# A minibinder against a bacterial tRNA ligase C-terminal domain

Target, a bacterial His/Gly/Thr/Pro-type tRNA ligase C-terminal domain-containing protein: LGVERLFLSIVTEAYDEEELVSTDKNGNEKKETRTVMHFHPALAPYKAAVLPLVKKLTPKAEEVYDMLSKKFMVDFDEAGTIGKRYRRQDEIGTPFCITYDFDTLEKDNCVTVRDRDTMQQERVAIDDLVAYLEAKIQF

Starting design, a 72-residue minibinder: QRRLKILKKLYKFFKNNPRAARVASQNYLPLLPRYGKKGSSKSIFKFYKKYMKKTSPEIVIKLVEKEIKKLQ

Co-folded model of the target and the binder:
């Protein structure tokens, strides 16, 4: 199996398009296409992305980014709504988005981790993030 | 067939989303013989940091296009 065929197999197996259905404020059905690269986390170009909820939190989110970047390829995205950032990361196959919010700063020192594949979210202590990611990127 | 259908969708996606294509080339470059023998997880991480500017959308787009042509 050549390098080109291996790479093409990885991206063709990962590529998916989903239809997401929601309701707008007028009660009308709204459909969106979600394009996602379902890379196994070990194969994802970025293992995680760090997202400050708002720009005021960027310096604190950057501390988390810097800490994780010592061990992992990590993206940083502060543009637009959190939902749009999730979609951008889905499109490049980032398995985990890590959101730094006001509860992180003021309350519990935990971030929200969103799983690309399930779209479920959980709170994870910043001190546990390295172990969390190491466990997820294992084969 | 099914593989060709997926490849055509990927081609359109990467053409319309060059950032996704550039990031996908991050998966391709470490597989090349020129780079691949450096080989530990620590070395691969240093590879990405050092060679990020070598990534480009065109690398991936051309690979997909080439495969489509082979299957048609």
């Amino acid at each position: 199996l050549g390098v080109e065929r291996l790479f093409l197999s990885i991206v063709t197996e990962a590529y998916d398009e989903e239809e997401l259905v929601s309701t707008d404020k007028n009660g009308n059905e709204k459909k969106e296409t979600r394009t996602v690269m379902h890379f196994h986390p070990a194969l994802a170009p970025y293992k995680a992305a760090v997202l400050p909820l708002v720009k005021k939190l960027t310096p604190k989110a950057e501390e988390v980014y810097d800490m994780l970047s010592k061990k992992f390829m990590v993206d940083f995205d502060e543009a637009g709504t959190i939902g749009k950032r999730y979609r951008r990361q889905d499109e490049i196959g980032t398995p985990f988005c890590i959101t730094y919010d006001f509860d992180t700063l003021e309350k519990d020192n935990c971030v929200t981790v969103r799983d690309r594949d399930t779209m479920q979210q959980e709170r994870v202590a910043i001190d546990d993030l390295v172990a969390y990611l190491e466990a997820k990127i294992q084969f | 067939q099914r593989r060709l259908k997926i490849l055509k969708k990927l081609y359109k996606f990467f053409k319309n989303n060059p950032r996704a294509a550039r990031v996908a080339s991050q998966n391709y470059l470490p597989l090349l013989p020129r780079y691949g023998k450096k080989g530990s997880s620590k070395s691969i991480f240093k590879f990405y940091k050092k060679y990020m500017k070598k990534t480009s959308p065109e690398i991936v787009i051309k690979l997909v296009e080439k495969e489509i042509k082979k299957l048609q």

The site on the target combined a largely nonpolar helix (V3 to T12), strand residues including Y15 and M37, and loops around P45 and M73, with acidic side chains at E4, E17, D75 and E91. The binder's first helix lay against target T12 and Y15, its second against F7 and P45, its third against M73, and its fourth against E4, F7 and L8. All structures and binding outcomes described here were computed, not measured.

## The first and second helices

The starting design served as the current lead. The first mutant changed L to I at position 10, where the leucine rested on target V11, T12 and Y15. Our calculations indicated that the replacement was about neutral toward complex formation, and it was not kept. Isoleucine reached the same residues, probably because it matches leucine in size and hydrophobicity. Binder F13 and F14 picked up target M37, while binder K9 lost its salt bridge to target E17.

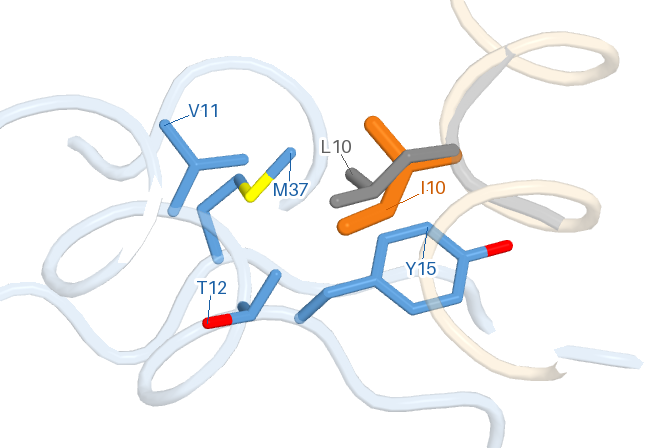
L to I at position 10, with the old side chain in gray, the new one in orange, and target V11, T12, Y15 and M37 in blue. The close-ups each come from a single predicted structure, whose polar contacts are dashed; the text goes by what most predictions agree on, which may be fewer bonds.

L to M at position 31 replaced a leucine that touched target V3, L6 and F7. Predicted binding paralleled that of the current lead, which stayed in place. Methionine held target L6 and F7 but not V3, and binder Q26 gained a hydrogen bond to target Y46. A flexible nonpolar chain was apparently an adequate substitute.

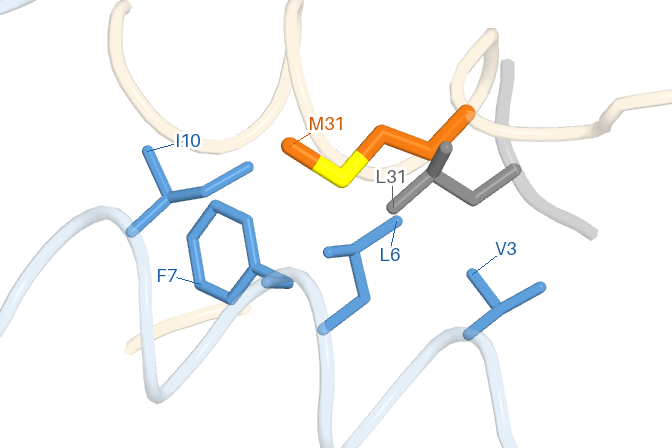
L to M at position 31, beside target V3, L6, F7 and I10.

The next mutant combined K to Y at position 9, Q to T at position 26 and Y to V at position 28. The lysine had touched target Y15 and paired with E17, the glutamine had met P45, and the tyrosine had covered V3, E4 and F7. Versus the current lead, this was predicted to be much the weaker binder, and it could not be placed reliably. Losing a salt bridge and a broad aromatic surface may both have mattered, but the effects were not separable.

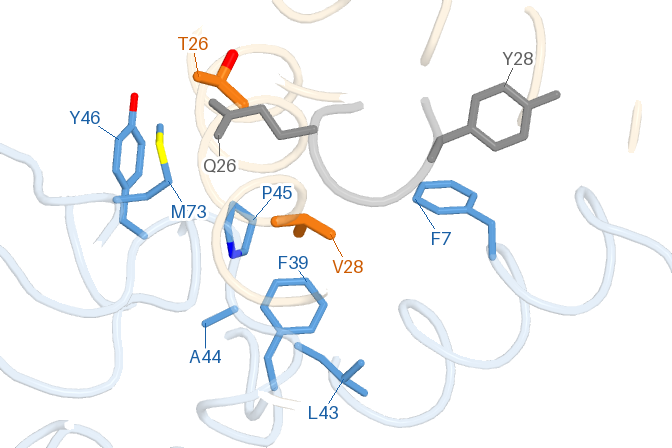
Y to V at position 28 and Q to T at position 26, overlaid on the earlier pose near target F7, P45 and Y46.

I to S at position 6, K to Q at position 9 and L to S at position 10 altered a face of the first helix that contacted target V11, T12, Y15 and E17. Together they seemed to hurt predicted binding badly. No dependable binding geometry emerged, perhaps because small polar serines would leave nonpolar surface uncovered and glutamine cannot form a salt bridge.

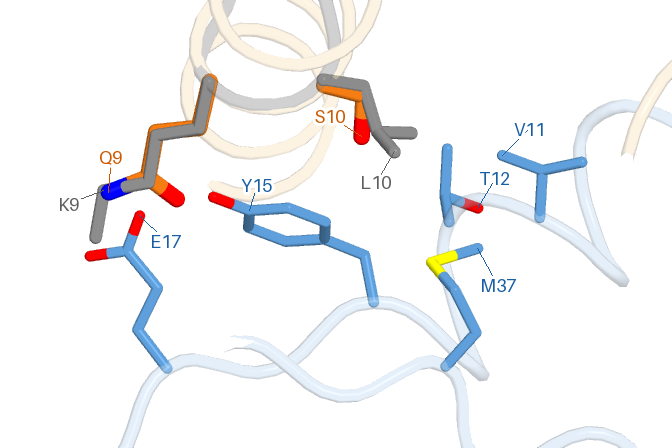
L to S at position 10 and K to Q at position 9, with target V11, T12, Y15 and E17.

L to V at position 10 shortened the side chain lying on target V11, T12 and Y15. One would expect this mutant to bind about as tightly as the current lead, and it was not adopted. Valine gave up target T12, and binder L31 came off target F7. Neighbors may have compensated, since binder I6 reached target Y15 and binder F13 and F14 reached target M37.

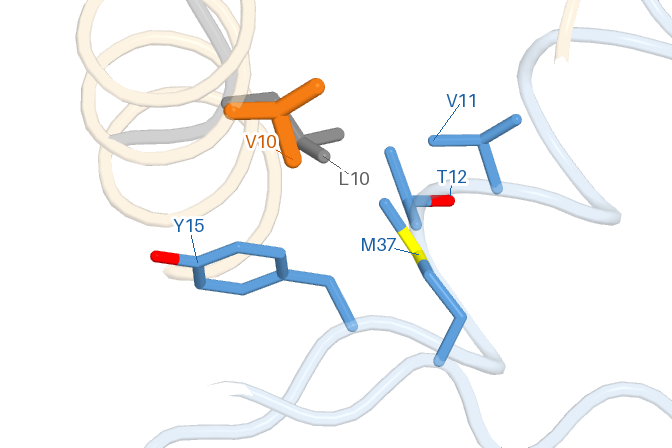
L to V at position 10, beside target V11, T12, Y15 and M37.

L to Y at position 10 brought an aromatic ring to the leucine's place against target V11, T12 and Y15. Set against the current lead, the mutant was computed to bind far more weakly. Its position on the target was uncertain, and a plausible explanation was that the ring was too bulky for this space.

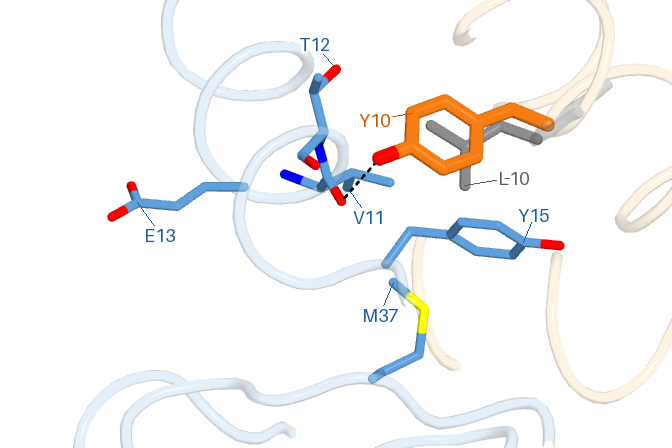
L to Y at position 10, among target V11, T12, E13, Y15 and M37.

## The target loops around P45 and M73

V to M at position 23 lengthened a side chain nestled against target P45, Y46 and I92. Our calculations indicated that this disfavored complex formation. Methionine kept those partners, but binder N27 lost its packing against target F7 and P45, and binder Y28 lost target E4. The longer chain may have nudged the second helix out of register.

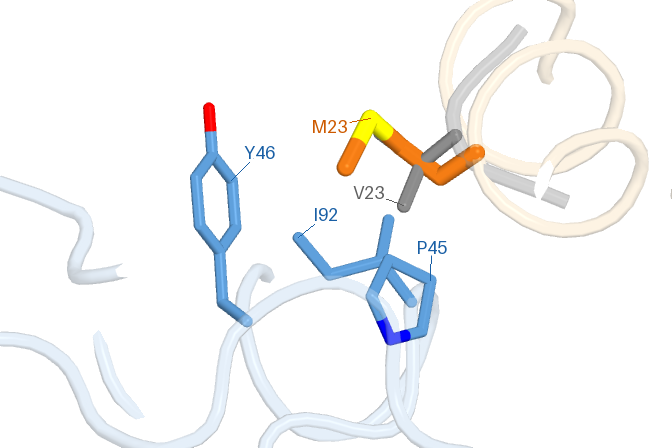
V to M at position 23, with target P45, Y46 and I92.

F to L at position 45 removed a ring in the third helix that spanned target K70, K71, F72 and M73. The mutant underperformed the current lead in predicted binding. Leucine only grazed target S69 and M73, suggesting that this patch needed the reach and flat face of phenylalanine.

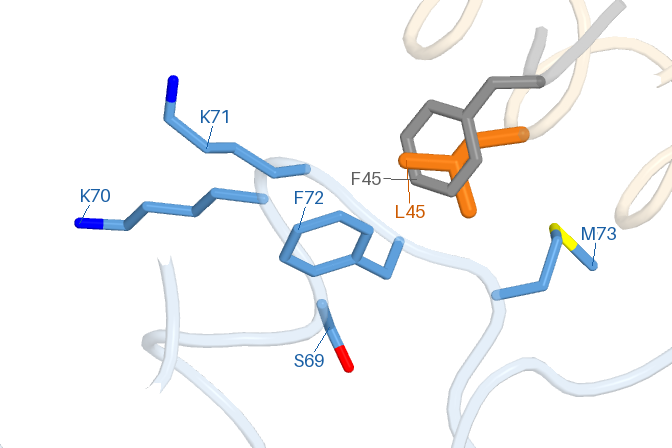
F to L at position 45, alongside target S69 through M73.

## The target helix and the surface around Y15 and E91

Y to A at position 28 came with L to I at position 63 and V to A at position 64. The tyrosine had contacted target V3, E4 and F7, the leucine had shared E4 and F7, and the valine had just brushed L8. Versus the current lead, the mutant was predicted to be a far weaker binder, with no trustworthy placement. Thinner packing around target F7 was a possible cause, though no single replacement could be blamed.

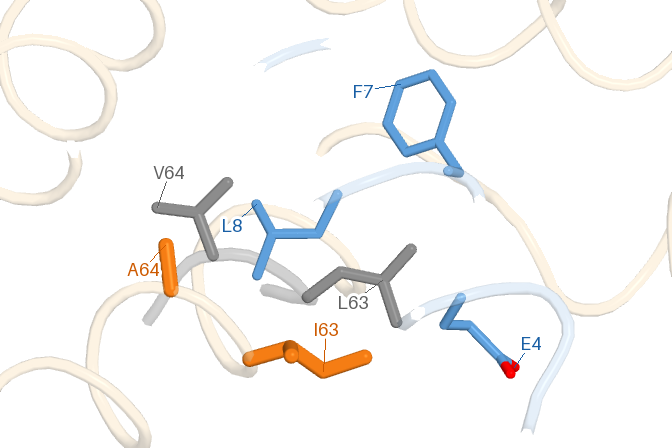
L to I at position 63 and V to A at position 64, near target E4, F7 and L8.

F to K at position 13 exchanged a ring lying against target Y15, T35 and E91 for a charged chain. In the calculations, this seemed to hurt binding severely, and the complex had no well-defined arrangement. Any attraction to target E91 was presumably too little to make up for the ring's packing.

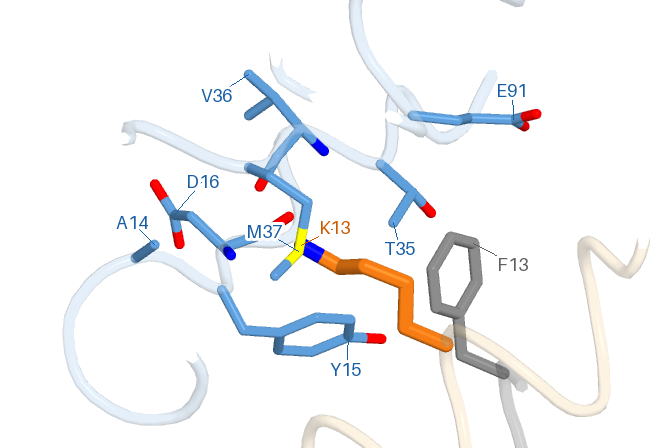
F to K at position 13, overlaid on the earlier pose with target Y15, T35, M37 and E91.

Another mutant carried R to K at position 19, Y to F at position 28 and F to L at position 45. The arginine had formed a salt bridge with target D75, the tyrosine had met V3, E4 and F7, and the phenylalanine had covered K70 through M73. One would expect this mutant to bind more weakly than the current lead. Binder K19 kept the bridge and touched target I92, but binder F28 and K66 lost target E4, and binder L45 had no lasting contact. Position 45 probably contributed, since that replacement had also been unfavorable alone.

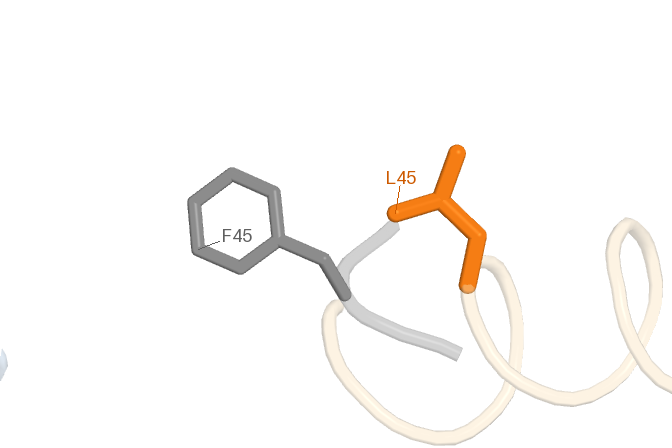
F to L at position 45, with the old binder superimposed on the new pose.

L to R at position 10 introduced a charge where leucine had met target V11, T12 and Y15. Compared with the current lead, the mutant was modelled as binding far more weakly, and no reliable complex resulted. Like tyrosine, arginine was probably too large, and burying its charge would add a further cost.

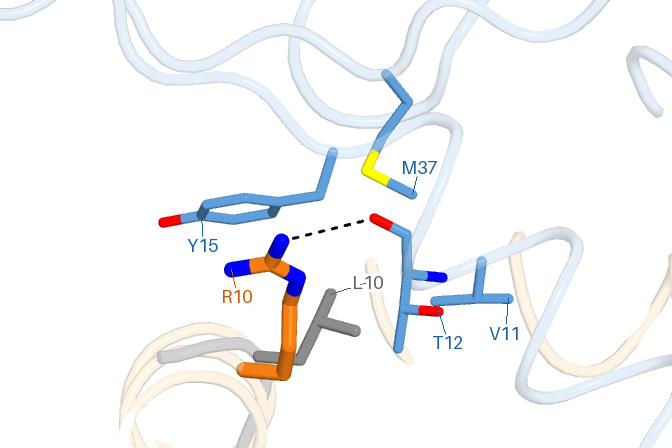
L to R at position 10, beside target V11, T12, Y15 and M37.

L to I at position 7, N to Y at position 17 and L to F at position 32 were made together. The old residues had respectively packed against target T12, hydrogen bonded to E91 and skimmed V3. Our calculations indicated that the combination strongly disfavored complex formation. The binder shifted: its new rings touched target E91 and V3, but the hydrogen bond was gone and the isoleucine hardly reached target T12. Binder Q26, Y28 and F45 also lost contacts, so the shift may have spread the damage across the interface.

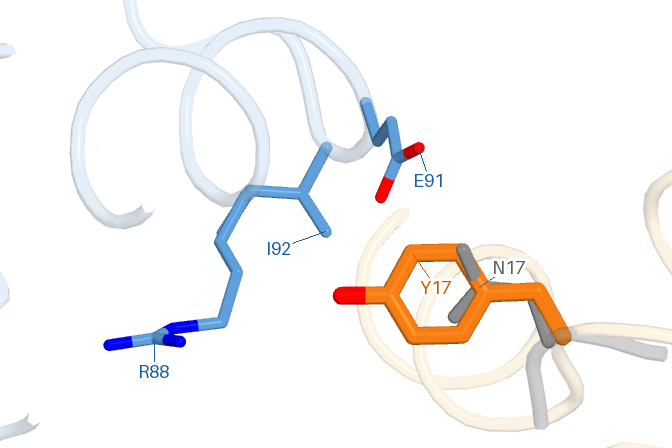
N to Y at position 17, with target R88, E91 and I92.

F to G at position 13, F to L at position 45 and K to D at position 49 affected separate patches. Binder F13 had leaned on target Y15, T35 and E91, while binder F45 and K49 had met the target's M73 loop. Predicted binding fell far short of the current lead's, and the docking was uncertain. Both patches lost a ring, and glycine may also have destabilized the first helix, though each replacement's share was unknown.

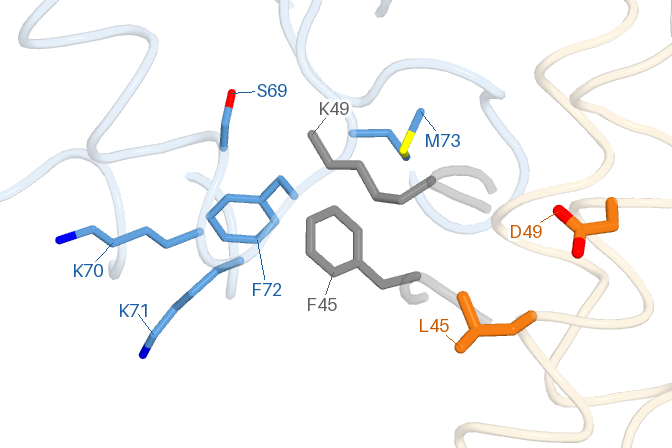
F to L at position 45 and K to D at position 49, overlaid on the earlier pose beside target S69 through M73.

F to M at position 13 was joined by N to K at position 17 and A to F at position 20. The phenylalanine had touched target Y15, T35 and E91, the asparagine had hydrogen bonded to E91, and the alanine had lightly met E91 and I92. Versus the current lead, this was expected to be a much weaker binder. With no convincing bound structure, crowding near target E91 and loss of the original ring remained only candidate explanations.

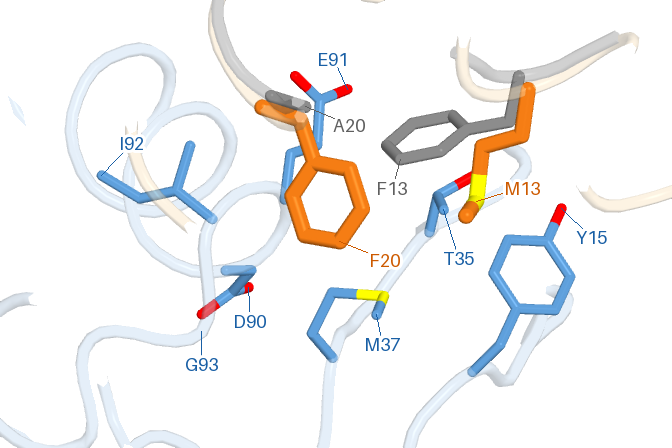
F to M at position 13 and A to F at position 20, overlaid on the earlier pose near target Y15, T35, E91 and I92.

L to A at position 7 trimmed a side chain that rested on target T12. The replacement seemed to hurt modelled binding. Alanine made no persistent contact, and although binder F13 and F14 gained packing, the second helix loosened at target F7 and P45. The leucine may have helped seat the binder as a whole.

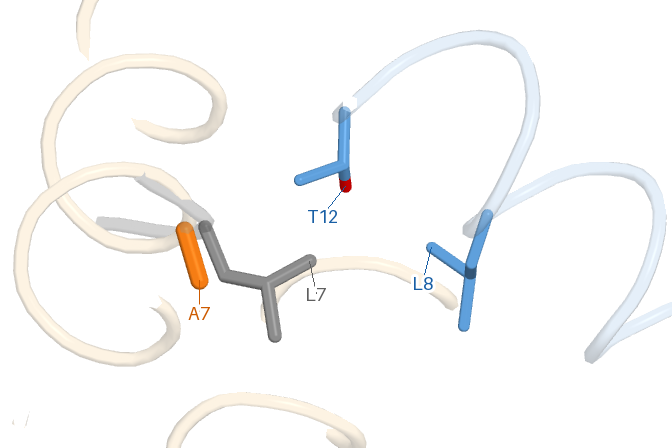
L to A at position 7, near target L8 and T12.

## The patch beside F7 and the backbone at T12

The current lead, still the starting design, next received L to I at position 10, Q to A at position 26 and N to L at position 27. The leucine had touched target V11, T12 and Y15, and the glutamine P45. The asparagine had met target F7 and P45 and hydrogen bonded to the L43 backbone. One would expect this mutant to bind more tightly, and it became the current lead with all three replacements.

Binder I10 and A26 kept their predecessors' contacts, while L27 traded the hydrogen bond for packing against target F7, F39 and L43. Binder F13 and F14 gained target M37, and binder M52 gained target Y46. Leucine plausibly suited its hydrophobic surroundings better than an amide did. The replacement at position 10 had been neutral alone, but the other two were never tested singly.

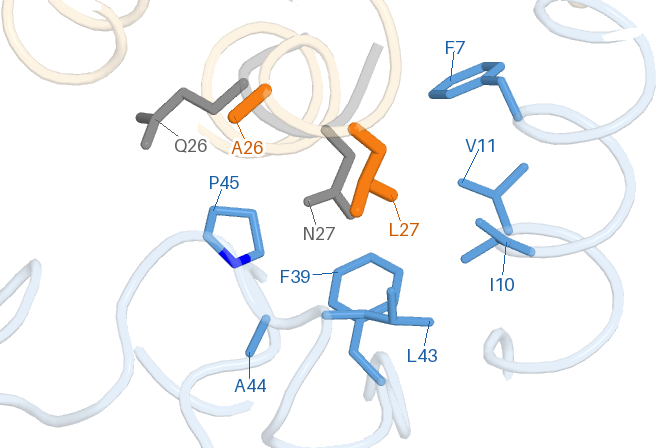
N to L at position 27 and Q to A at position 26, with target F7, F39, L43 and P45.

I to K at position 6 replaced an isoleucine that lay against target T12. Set against the current lead, the mutant was predicted to bind tighter, and it took over as the lead. Lysine packed along target T12 and Y15 and hydrogen bonded to their backbones, probably because its long stem could deliver an amino group to exposed carbonyls. Elsewhere, binder R19 gained a hydrogen bond to target Y46, while binder L7, K9 and I10 each lost some packing.

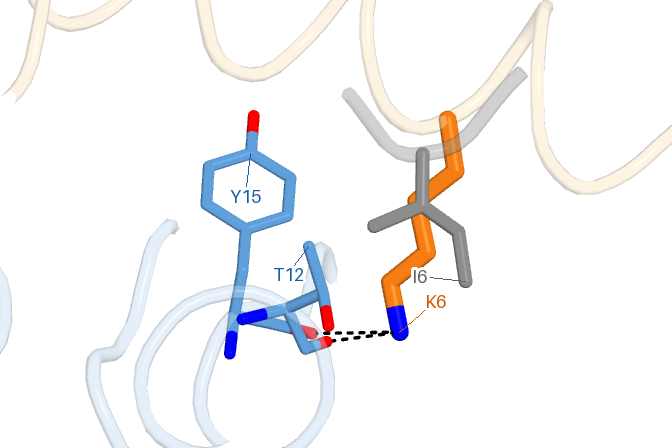
I to K at position 6, beside target T12 and Y15.

On that background came S to Y at position 25, L to I at position 27 and E to N at position 67. The serine had grazed target F7, the leucine had sat among F7, F39 and L43, and the glutamate had touched L8. Our calculations indicated that these replacements disfavored complex formation, and they were dropped. The tyrosine still only skimmed target F7, the asparagine kept L8, and the isoleucine exchanged target L43 for I10 and P45. Binder R19 lost target Y46 and I92, and binder F45 lost target K70. Altered seating of the second helix was possible, but the contacts did not single out a cause.

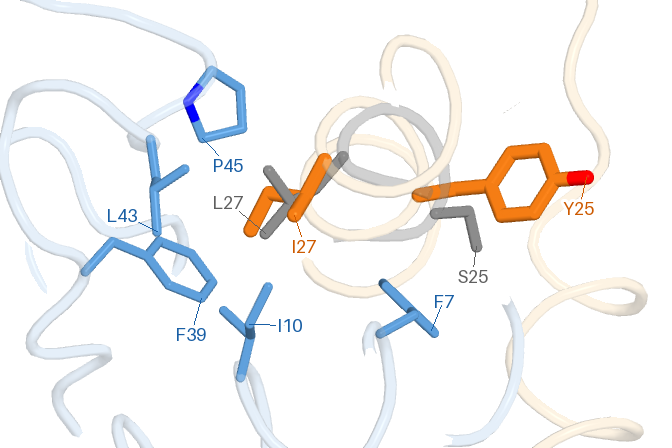
L to I at position 27 and S to Y at position 25, with target F7, I10, F39, L43 and P45.

## The whole interface

The best design overall differed from the start by K6, I10, A26 and L27. It was predicted to bind better than the starting design, and its interface was modelled with confidence.

Final sequence: QRRLKKLKKIYKFFKNNPRAARVASALYLPLLPRYGKKGSSKSIFKFYKKYMKKTSPEIVIKLVEKEIKKLQ

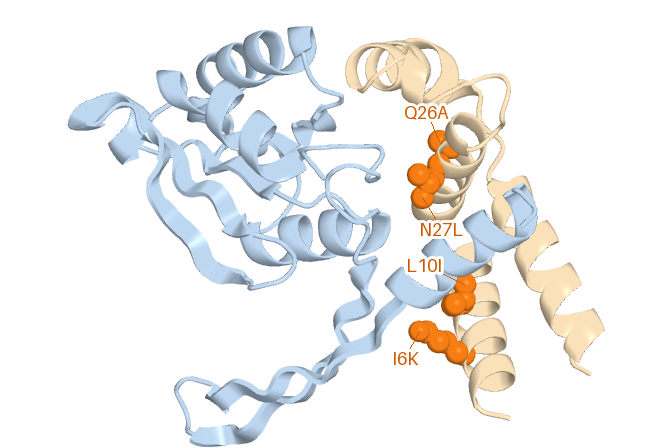
The final complex, with the target in pale blue, the binder in pale orange and the side chains that differ from the start as orange spheres.

The predictions favored a binder with closely fitted nonpolar side chains: leucine, isoleucine or valine at position 10 against target Y15, compact valine at 23 against target P45, Y46 and I92, and leucine at 27, accompanied by alanine at 26, against target F7, F39 and L43. They favored phenylalanine at 13 and 45, for the target's Y15 surface and M73 loop, and leucine over alanine at 7. Position 31 accepted leucine or methionine. Binder Y28 covered the target helix and looked worth keeping, although it was only replaced in combinations.

Around this core, the favored design offered polar partners: lysine at 6 for the backbone of target T12 and Y15, asparagine at 17 for target E91, and positive charges at 9, 19 and 66 for target E17, D75 and E4. Of these, only position 6 was tested alone. The predictions argued against bulky or charged residues at 10, lysine at 13, a longer chain such as methionine at 23, and giving up the ring at 45.